# Minibinder design review: Bifidobacterium Cse2/CasB

The target was the type I-E CRISPR-associated protein Cse2/CasB from Bifidobacterium.

Target sequence: MTSDMTAAIGRYVNGKIIALQRGFLAENPAARATLARLRADIDGRGTNWMDIGNDLYGDWPTESLGDPGRNPRAVAAVSTALGLYALHQQSKTTPVAQTDTQETRSISFGAACRRIVADTGAPMDDDAAKGVVRRLSAAESAPTFDGVVWFLRALIMLMRASKRNISLDYRQFAQDLYLLQIPEYADQVFQRWSCDFYYRPAPNKTARQAR

Starting minibinder sequence: GKPVKDMNREDILNDAEELFLEKRKKIKELLSKAPPTEENKKLAQELKLKVEKLFIEAMLIVETIDDLDAHQEAQLKFRSGLKTLFEEYKKKFN

In silico complex, binder last:
């Protein structure tokens, strides 16, 4: 049940982002308008449900996600992931959502946050890393989902501001946003983000030997 | 530190985030020094929720209103609200 819901959330968000990202990068006016509505929702001006309702509920997969009125955690995860994508993609000419992870390792939120620090060239014990760690710690400590999202949004803004294109696996991220609303699974989400942020596996030796 | 009247928008954002984390640590300290009763645990959770509410209310103004005087006023209200809130709750832990 939680596993089925989590997987369905990821599929729904990923499908919507594939279409939105393709449209936005092709400068499609409808995609731009949709992203503007979704971004305004997450930008702290309060949700206008009548503005985003069709974008969120119009093709809602009831068979797998159930009635939205009975599944507020799923609604929160989906709407937050879409809003943060819209914020992240704003003014970018390259895709910020990683939509194919079959050939490439999934970029979790923790891994994307590591890339903020790597973009500066600074070591992980530097002040730049301290700012990212502070916000991740605040998100972990926040008592409500809204509080968590405030800090995650701040980190997405840093990803957007980075000189490098920092991609994020929004399928997995939407799944994480759902799981962190469930007490039994929230710690596992932050633990995985911490591992992805701090752990630095050795470079691929086969690639180095080819030189 | 720096008086709020001398802070720009970025200073206010950083100050507010640092205060949020500082007060969360202070709540942990208050709880750790108090008997581990169900009542004290509920008080700590209530205090966390109220701190977050004050933080979000202030930050919504900073994020949505393009007026530095409004930003500074929001931060002063946040600081004053935190002071009042902790004075009230310190008396309740027992």
């Amino acid at each position: 049940m939680t596993s089925d819901m989590t997987a369905a959330i990821g599929r729904y968000v990923n499908g919507k982002i594939i279409a939105l990202q393709r449209g936005f990068l092709a400068e499609n006016p409808a995609a731009r308008a949709t992203l503007a509505r979704l971004r305004a929702d997450i930008d702290g001006r309060g949700t206008n449900w009548m503005d985003i309702g069709n974008d969120l509920y119009g093709d809602w997969p009831t068979e797998s996600l159930g009635d939205p009125g009975r599944n507020p955690r799923a609604v929160a995860a989906v709407s937050t992931a879409l809003g943060l994508y819209a914020l992240h993609q704003q003014s970018k000419t390259t895709p910020v959502a990683q939509t194919d992870t079959q050939e490439t390792r999934s970029i979790s939120f923790g891994a994307a946050c590591r890339r903020i620090v790597a973009d500066t060239g600074a070591p992980m014990d530097d002040d730049a890393a301290k700012g990212v760690v502070r916000r991740l710690s605040a998100a972990e400590s926040a008592p409500t989902f809204d509080g968590v999202v405030w800090f995650l949004r701040a980190l997405i803004m840093l990803m957007r501001a980075s000189k490098r294109n920092i991609s994020l696996d929004y399928r997995q991220f939407a799944q994480d946003l759902y799981l962190l609303q469930i007490p039994e699974y929230a710690d596992q989400v932050f633990q995985r983000w911490s591992c992805d942020f701090y752990y630095r596996p050795a470079p691929n030796k086969t690639a180095r030997q080819a030189r | 530190g720096k008086p709020v009247k001398d802070m720009n928008r970025e200073d206010i954002l950083n100050d507010a985030e640092e205060l949020f984390l500082e007060k969360r640590k202070k709540i942990k300290e208050l709880l750790s020094k108090a008997p581990p009763t169900e009542e004290n645990k509920k008080l700590a959770q209530e205090l966390k929720l109220k701190v977050e509410k004050l933080f979000i209310e202030a930050m919504l103004i900073v994020e949505t209103i393009d007026d530095l005087d409004a930003h500074q006023e929001a931060q002063l209200k946040f600081r004053s609200g935190l002071k009042t809130l902790f004075e009230e709750y310190k008396k309740k832990f027992n």

All structures and binding outcomes here are computed predictions, and experiments might show something different.

## Round 1: L60K

Relative to the starting design, L60K was predicted to bind better. On the binder's second helix, Leu60 had rested against target Gly44, whereas Lys60 lay against target Trp150. Lysine's long hydrocarbon stem can cover an aromatic ring while its charge stays in water, which may explain the gain.

Binder Asn14 and Glu17 also gained packing on target Arg134, and binder Phe20 on target Ala142, while binder Thr64 left target Arg45. This variant became the template, the design on which further mutations were made.

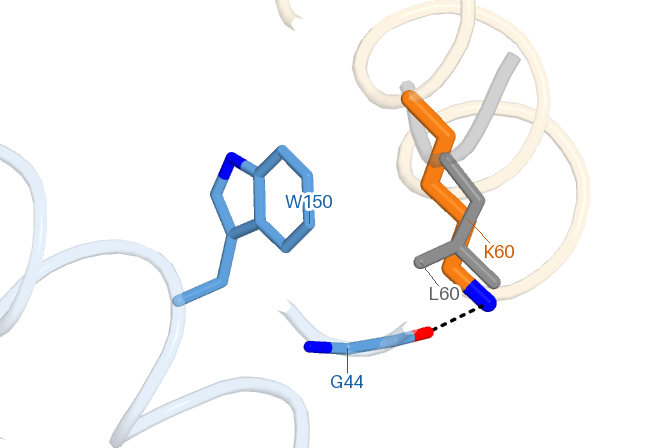
L60K beside target Gly44 and Trp150, with the old side chain in gray, the new one in orange and target residues in blue. Each close-up shows one of several predicted models, with close polar atoms joined by dashes; only those that persist from model to model count as bonds in the text.

## Round 2: K60R

The complex bearing K60R was modelled as looser than the template's. Arg60 gave up target Trp150 and only grazed target Gly44 and Arg45. Binder Asn14 lost its hydrogen bond to target Arg134, and both it and binder Glu17 stopped packing there. Since arginine kept the positive charge, side-chain placement seemed to matter more than charge. Lys60 stayed.

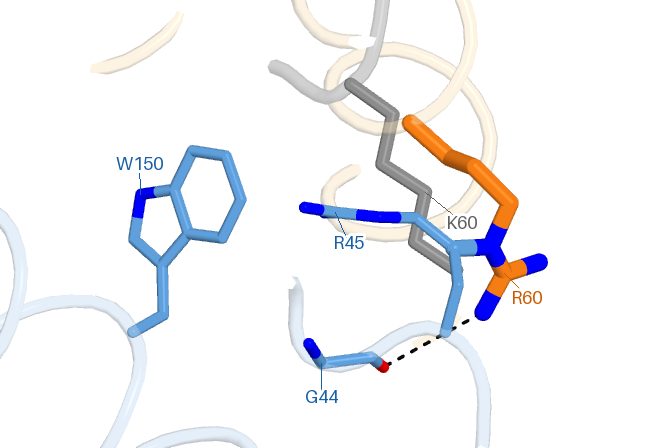
K60R with target Gly44, Arg45 and Trp150.

## Round 3: F20M

The F20M variant had much higher predicted affinity than the template. On the binder's first helix, Phe20 had touched target Ala138, Ala142 and Phe151, and Met20 kept only Phe151. The gains appeared a helical turn away, where binder Arg24 packed against target Ala142 and formed hydrogen bonds to target Ser141 and the Ala138 backbone, replacing one to the Ser141 backbone. Binder Leu21 lost contact with target Ser137.

A slimmer, more flexible side chain may have let Arg24 settle more closely against the target. The variant, now carrying L60K and F20M, became the template.

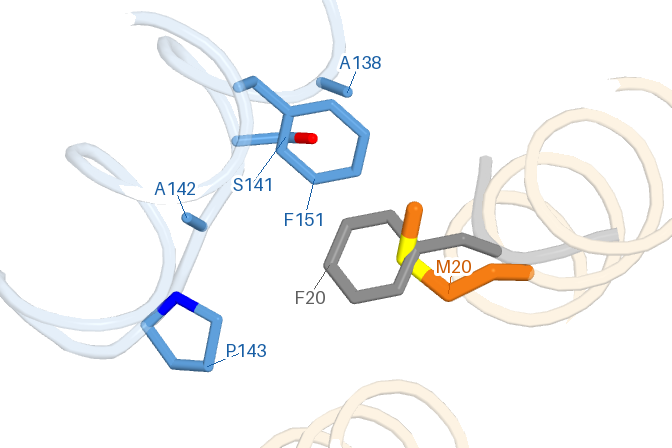
F20M with target Ala138, Ser141, Ala142, Pro143 and Phe151.

## Round 4: K48D

The mutation K48D brought essentially no change in predicted binding. Lys48, on the binder's second helix, had leaned on target Pro143 and donated a hydrogen bond to the backbone of target Ser141. Asp48 kept only the proline contact, which suggested that neither that bond nor the positive charge contributed much. The template retained Lys48.

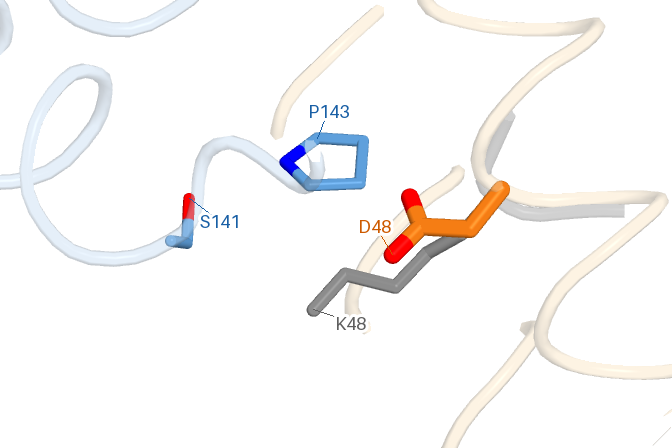
K48D with target Ser141 and Pro143.

## Round 5: K48W

With K48W applied, computed binding fell sharply. Trp48 preserved both of lysine's contacts, with target Pro143 and the Ser141 backbone, but the binder's first helix suffered. Its Met20 came away from target Phe151, and its Arg24 lost the hydrogen bond to target Ala138 and the packing against target Ala142. Accommodating the bulky indole probably disturbed the fit of the neighbouring helix. The mutation was dropped.

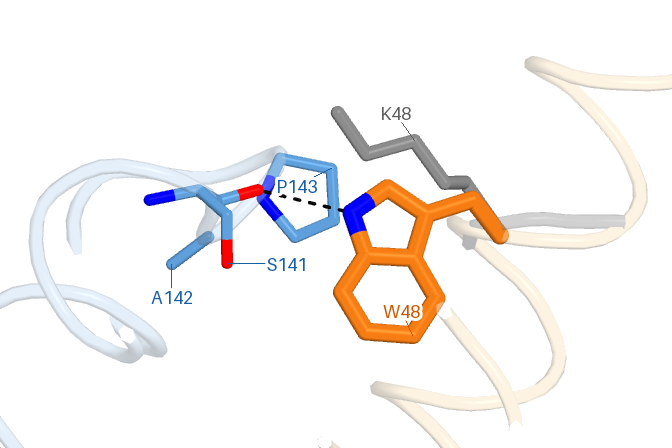
K48W with target Ser141, Ala142 and Pro143.

## Round 6: E10D

E10D seemed not to matter for predicted binding. Glu10, early in the binder's first helix, had only brushed target Arg135, and the shorter Asp10 made no lasting contact. At the edge of the interface there was apparently little to lose by swapping one acid for another. The template was unchanged.

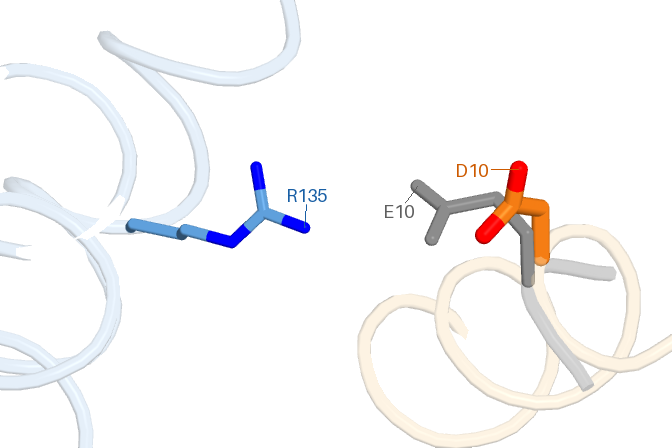
E10D with target Arg135.

## Round 7: L21F

Compared with the template, L21F was predicted to bind far worse. Phe21, on the binder's first helix, touched target Arg134 and Ala138 just as leucine had. However, binder Asn14 lost its hydrogen bond to Arg134, binder Glu17 its packing on target Arg135, and binder Ile56 its contact with target Trp150. The larger, rigid ring may have held the binder away from the target helix, with effects well beyond the mutated site. Leu21 was kept.

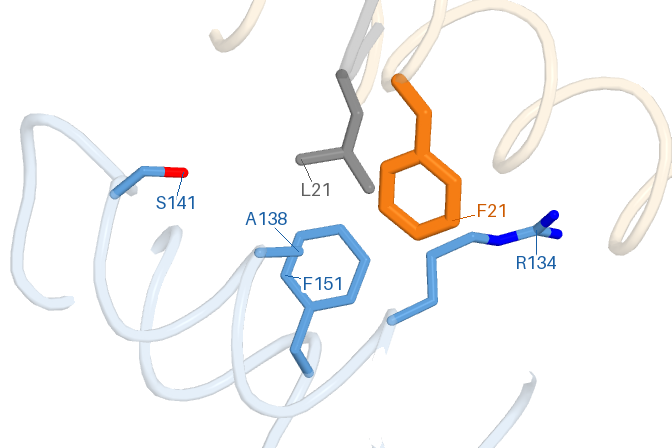
L21F with target Arg134, Ala138, Ser141 and Phe151.

## Round 8: R24N

The R24N complex was expected to be looser than the template's. Binder Arg24 had hydrogen-bonded to target Ser141 and the Ala138 backbone while lying along target Ser141 and Ala142. Asn24 scarcely reached Ser141. Asparagine can form hydrogen bonds too, but it was probably too short to supply either those or the packing here. Arg24 remained.

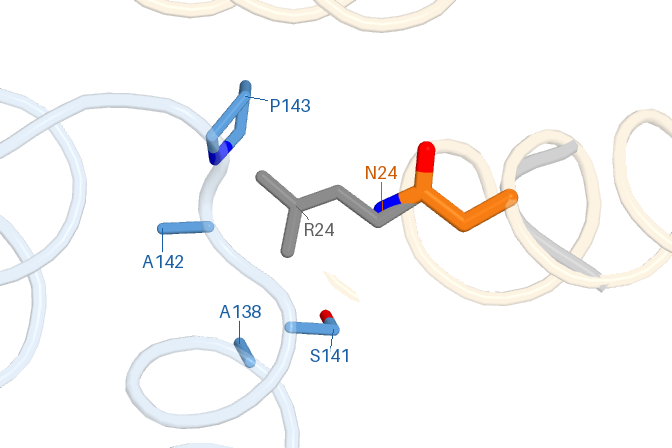
R24N with target Ala138, Ser141, Ala142 and Pro143.

## Round 9: E63Y

Predicted affinity was lower for E63Y than for the template. Glu63, near the end of the binder's second helix, had touched target Trp150 and formed a salt bridge with target Arg153. Tyr63 packed against both without the bridge, and binder Glu52 gained contact with target Gly147. A stiff aromatic ring may have suited this partly polar site less than a flexible, charged side chain. The mutation was not kept.

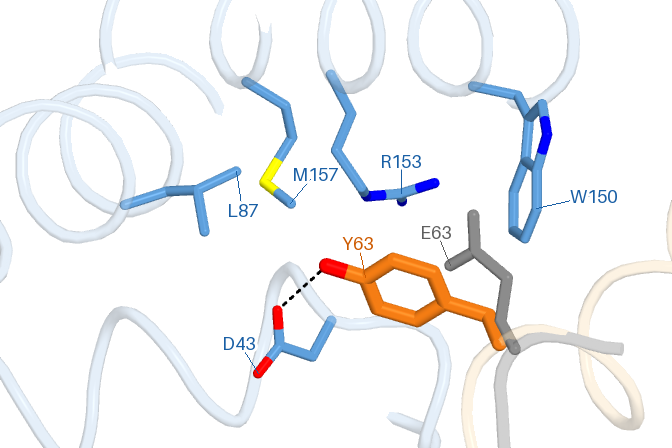
E63Y with target Asp43, Leu87, Trp150, Arg153 and Met157.

## Round 10: E63W

The mutation E63W led to a decline in modelled binding. Trp63 lay against target Trp150 and Met157 and no longer engaged target Arg153. As with tyrosine, new nonpolar contact apparently did not repay the cost of placing a large ring beside a charged target residue. The template kept Glu63.

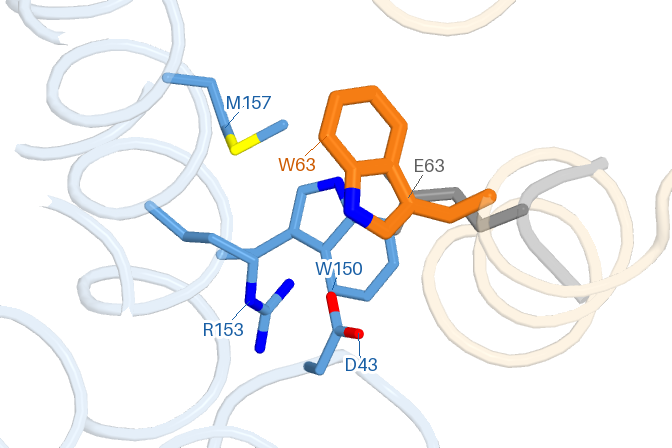
E63W with target Asp43, Trp150, Arg153 and Met157.

## Round 11: L21M, E52Y and K60I

When L21M, E52Y and K60I were applied together, predicted binding dropped steeply. In the template, binder Leu21 had touched target Arg134 and Ala138, and binder Lys60 target Trp150. Glu52, on the binder's second helix, had fitted against target Pro143 and Thr144, with a hydrogen bond to the threonine.

The variant could not be placed reliably on the target, so its contacts were unknown. Tyrosine might have crowded the Thr144 loop, but the round did not isolate that mutation. None of the three was carried forward.

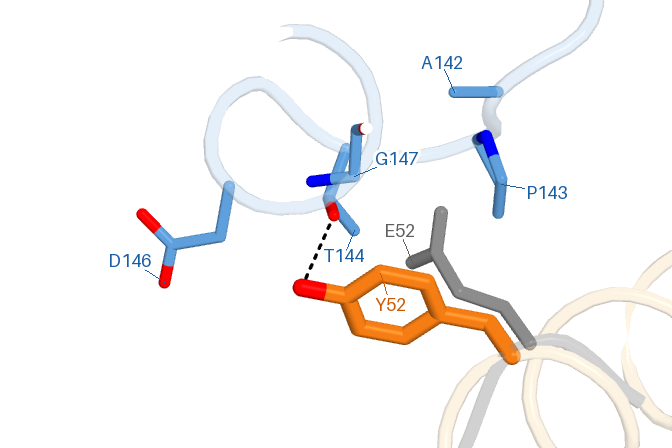
E52Y with target Ala142, Pro143, Thr144, Asp146 and Gly147.

## Round 12: Q45L, L49P and M59I

Together, Q45L, L49P and M59I seemed to hurt predicted binding badly. All three lay on the binder's second helix, where Gln45 had skimmed target Pro143, Leu49 had packed against it, and Met59 had met target Trp150. Again, no dependable binding arrangement emerged. Proline lacks the backbone hydrogen-bond donor a helix needs, making L49P a plausible cause, although its effect could not be separated from the others. The template stood.

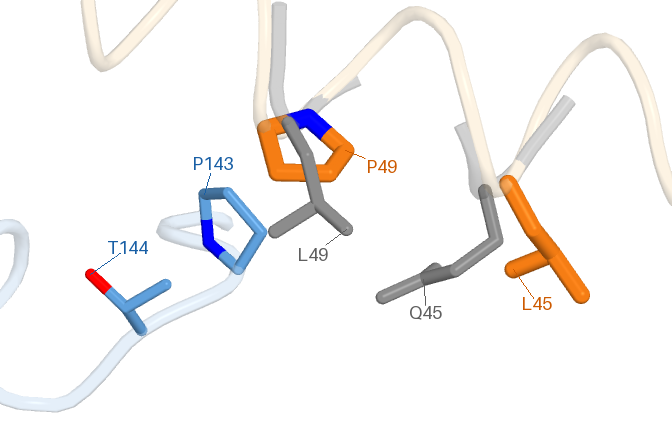
L49P and Q45L with target Pro143 and Thr144.

## Round 13: R24L, E63L and T64R

Against the template, the combination of R24L, E63L and T64R was computed to bind much worse. Binder Leu24 still touched target Ser141 but lacked arginine's hydrogen bonds and its contact with target Ala142. Binder Leu63 packed against target Trp150 and Arg153 without a salt bridge, and binder Arg64 reached target Gly44, where threonine had made no stable contact.

Elsewhere, binder Glu17 lost its salt bridge with target Arg134, while binder Leu21 and Glu52 picked up target Ser137 and Gly147, respectively. The combined polar losses may have outweighed the added packing, but no single mutation could be blamed. All were discarded.

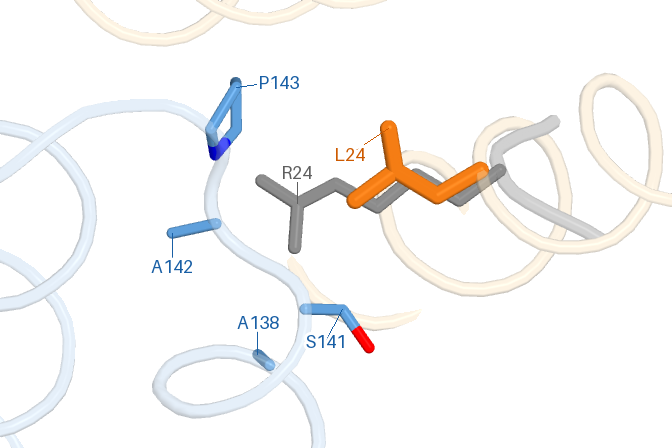
R24L with target Ala138, Ser141, Ala142 and Pro143.

## Round 14: K60I

The complex with K60I alone was predicted to be about as tight as the template's. Ile60 maintained the contact with target Trp150 and added one with target Arg45. This supported the idea that lysine had contributed through its hydrocarbon portion, and made K60I an unlikely sole cause of the result in round 11. Lys60 remained in the template.

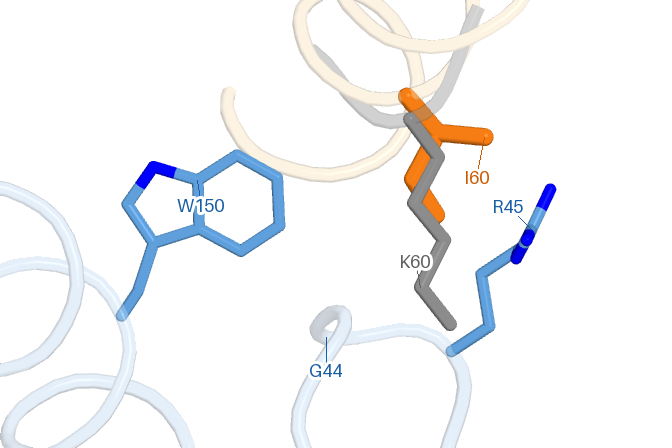
K60I with target Gly44, Arg45 and Trp150.

## Round 15: E63R

The E63R variant had a computed affinity similar to the template's. Arg63 packed against target Trp150 and Arg153, replacing the salt bridge with two positive charges close together. The bridge therefore appeared dispensable, and its loss alone was a poor explanation for the aromatic results. Packing along arginine's flexible chain may have offset the repulsion, though the contacts did not settle this. Glu63 was retained.

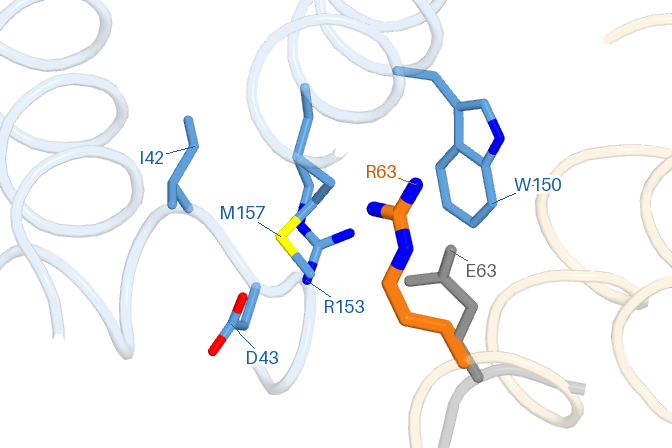
E63R with target Ile42, Asp43, Trp150, Arg153 and Met157.

## Round 16: M20F, R24M and I56L

Making M20F, R24M and I56L together produced an improvement in predicted binding. Binder Phe20 regained target Ala138 and Ala142 alongside Phe151. Binder Met24 gave up arginine's hydrogen bonds and lay against target Ser141 and Pro143. On the second helix, binder Leu56 kept isoleucine's contact with target Trp150 and extended to target Asp146.

Binder Glu18 gained packing on target Arg134, binder Glu52 gained a hydrogen bond to the target Thr144 backbone, and binder Leu21 shifted from target Ala138 to Ser137. Packing was lost between binder Glu17 and target Arg135, and between binder Lys60 and target Trp150.

Although this reversed the mutation favored in round 3, that earlier benefit may have depended on Arg24, which was now gone. None of the three could be credited individually, and all entered the template.

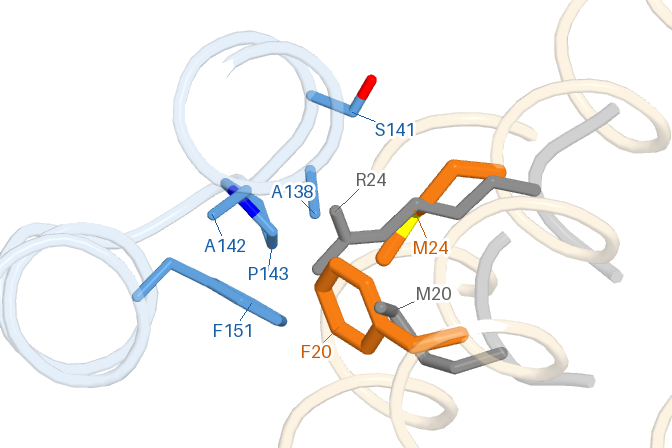
R24M and M20F with target Ala138, Ser141, Ala142, Pro143 and Phe151.

## Round 17: N14D, T64S and G81Q

The set N14D, T64S and G81Q appeared to make little difference to modelled binding. On the first helix, binder Asp14 formed salt bridges with target Arg134 and Arg135 in place of asparagine's hydrogen bonds. Binder Ser64 lacked the contact that Thr64 made with target Arg45 in this template, and position 81, on the binder's third helix, had no persistent contact before or after. The changes may have cancelled, or each may have been small, since exposed salt bridges compete with water. The template was left as it was.

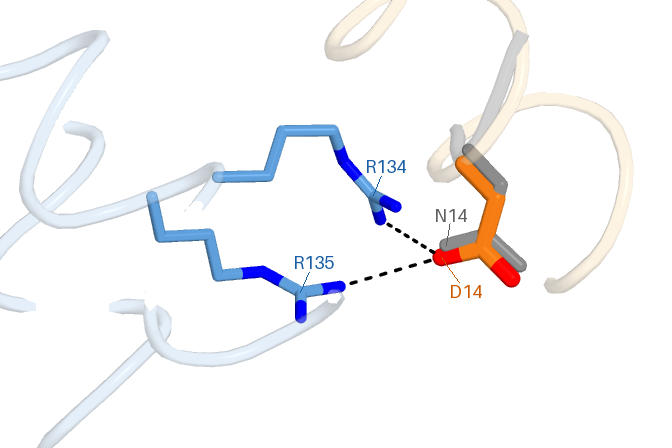
N14D with target Arg134 and Arg135.

## Final design: R24M, I56L and L60K

The round 16 variant ranked highest in the series. It differed from the start by R24M, I56L and L60K, with position 20 back at phenylalanine. It was predicted to bind far better than the starting design, through a confidently modelled interface.

Final sequence: GKPVKDMNREDILNDAEELFLEKMKKIKELLSKAPPTEENKKLAQELKLKVEKLFLEAMKIVETIDDLDAHQEAQLKFRSGLKTLFEEYKKKFN

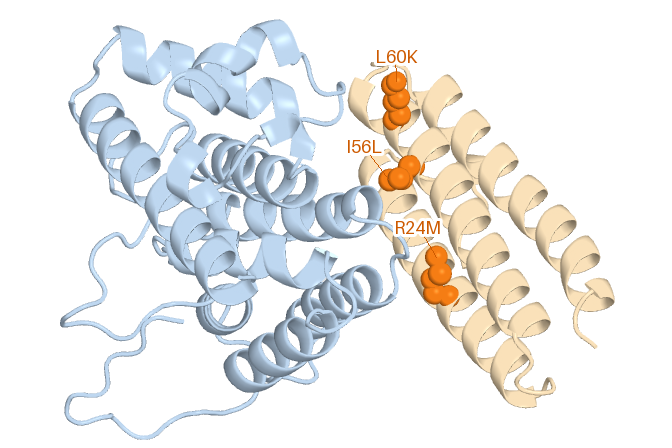
The whole final complex, with the target in pale blue, the binder in pale orange and the side chains that differ from the start as orange spheres.

## What the predictions favored

The predictions favored two binder helices presenting a largely nonpolar centre with polar flanks. On the first helix, binder Asn14, Glu17 and Glu18 met the target's basic Arg134 and Arg135 patch with polar or acidic groups. Binder Leu13, Phe20, Phe55, Leu56 and Met59 covered the aromatic patch of target Trp150 and Phe151. Binder Lys48, Leu49 and Glu52 gathered around target Pro143, with Glu52 hydrogen-bonded to target Thr144. Many of these positions were never mutated alone, so their roles rested mainly on modelled contacts.

Binder positions 20 and 24 seemed best chosen together: Met20 with Arg24 did well, and Phe20 with Met24 did better when accompanied by Leu56. Both arrangements put a long, flexible side chain at 24, within reach of target Ser141. Binder position 21 preferred leucine to phenylalanine, position 48 accepted lysine or aspartate, position 60 lysine or isoleucine, and position 63 glutamate or arginine.

The predictions disfavored bulky aromatics at binder positions 21 and 48 most clearly, and also at 63, along with asparagine at 24 and arginine at 60. Tyrosine at 52, proline at 49 and leucines at 24 and 63 warranted caution, though they appeared only in combinations. Overall, side-chain size and fit with neighbouring residues seemed to count for more than charge at the positions tested.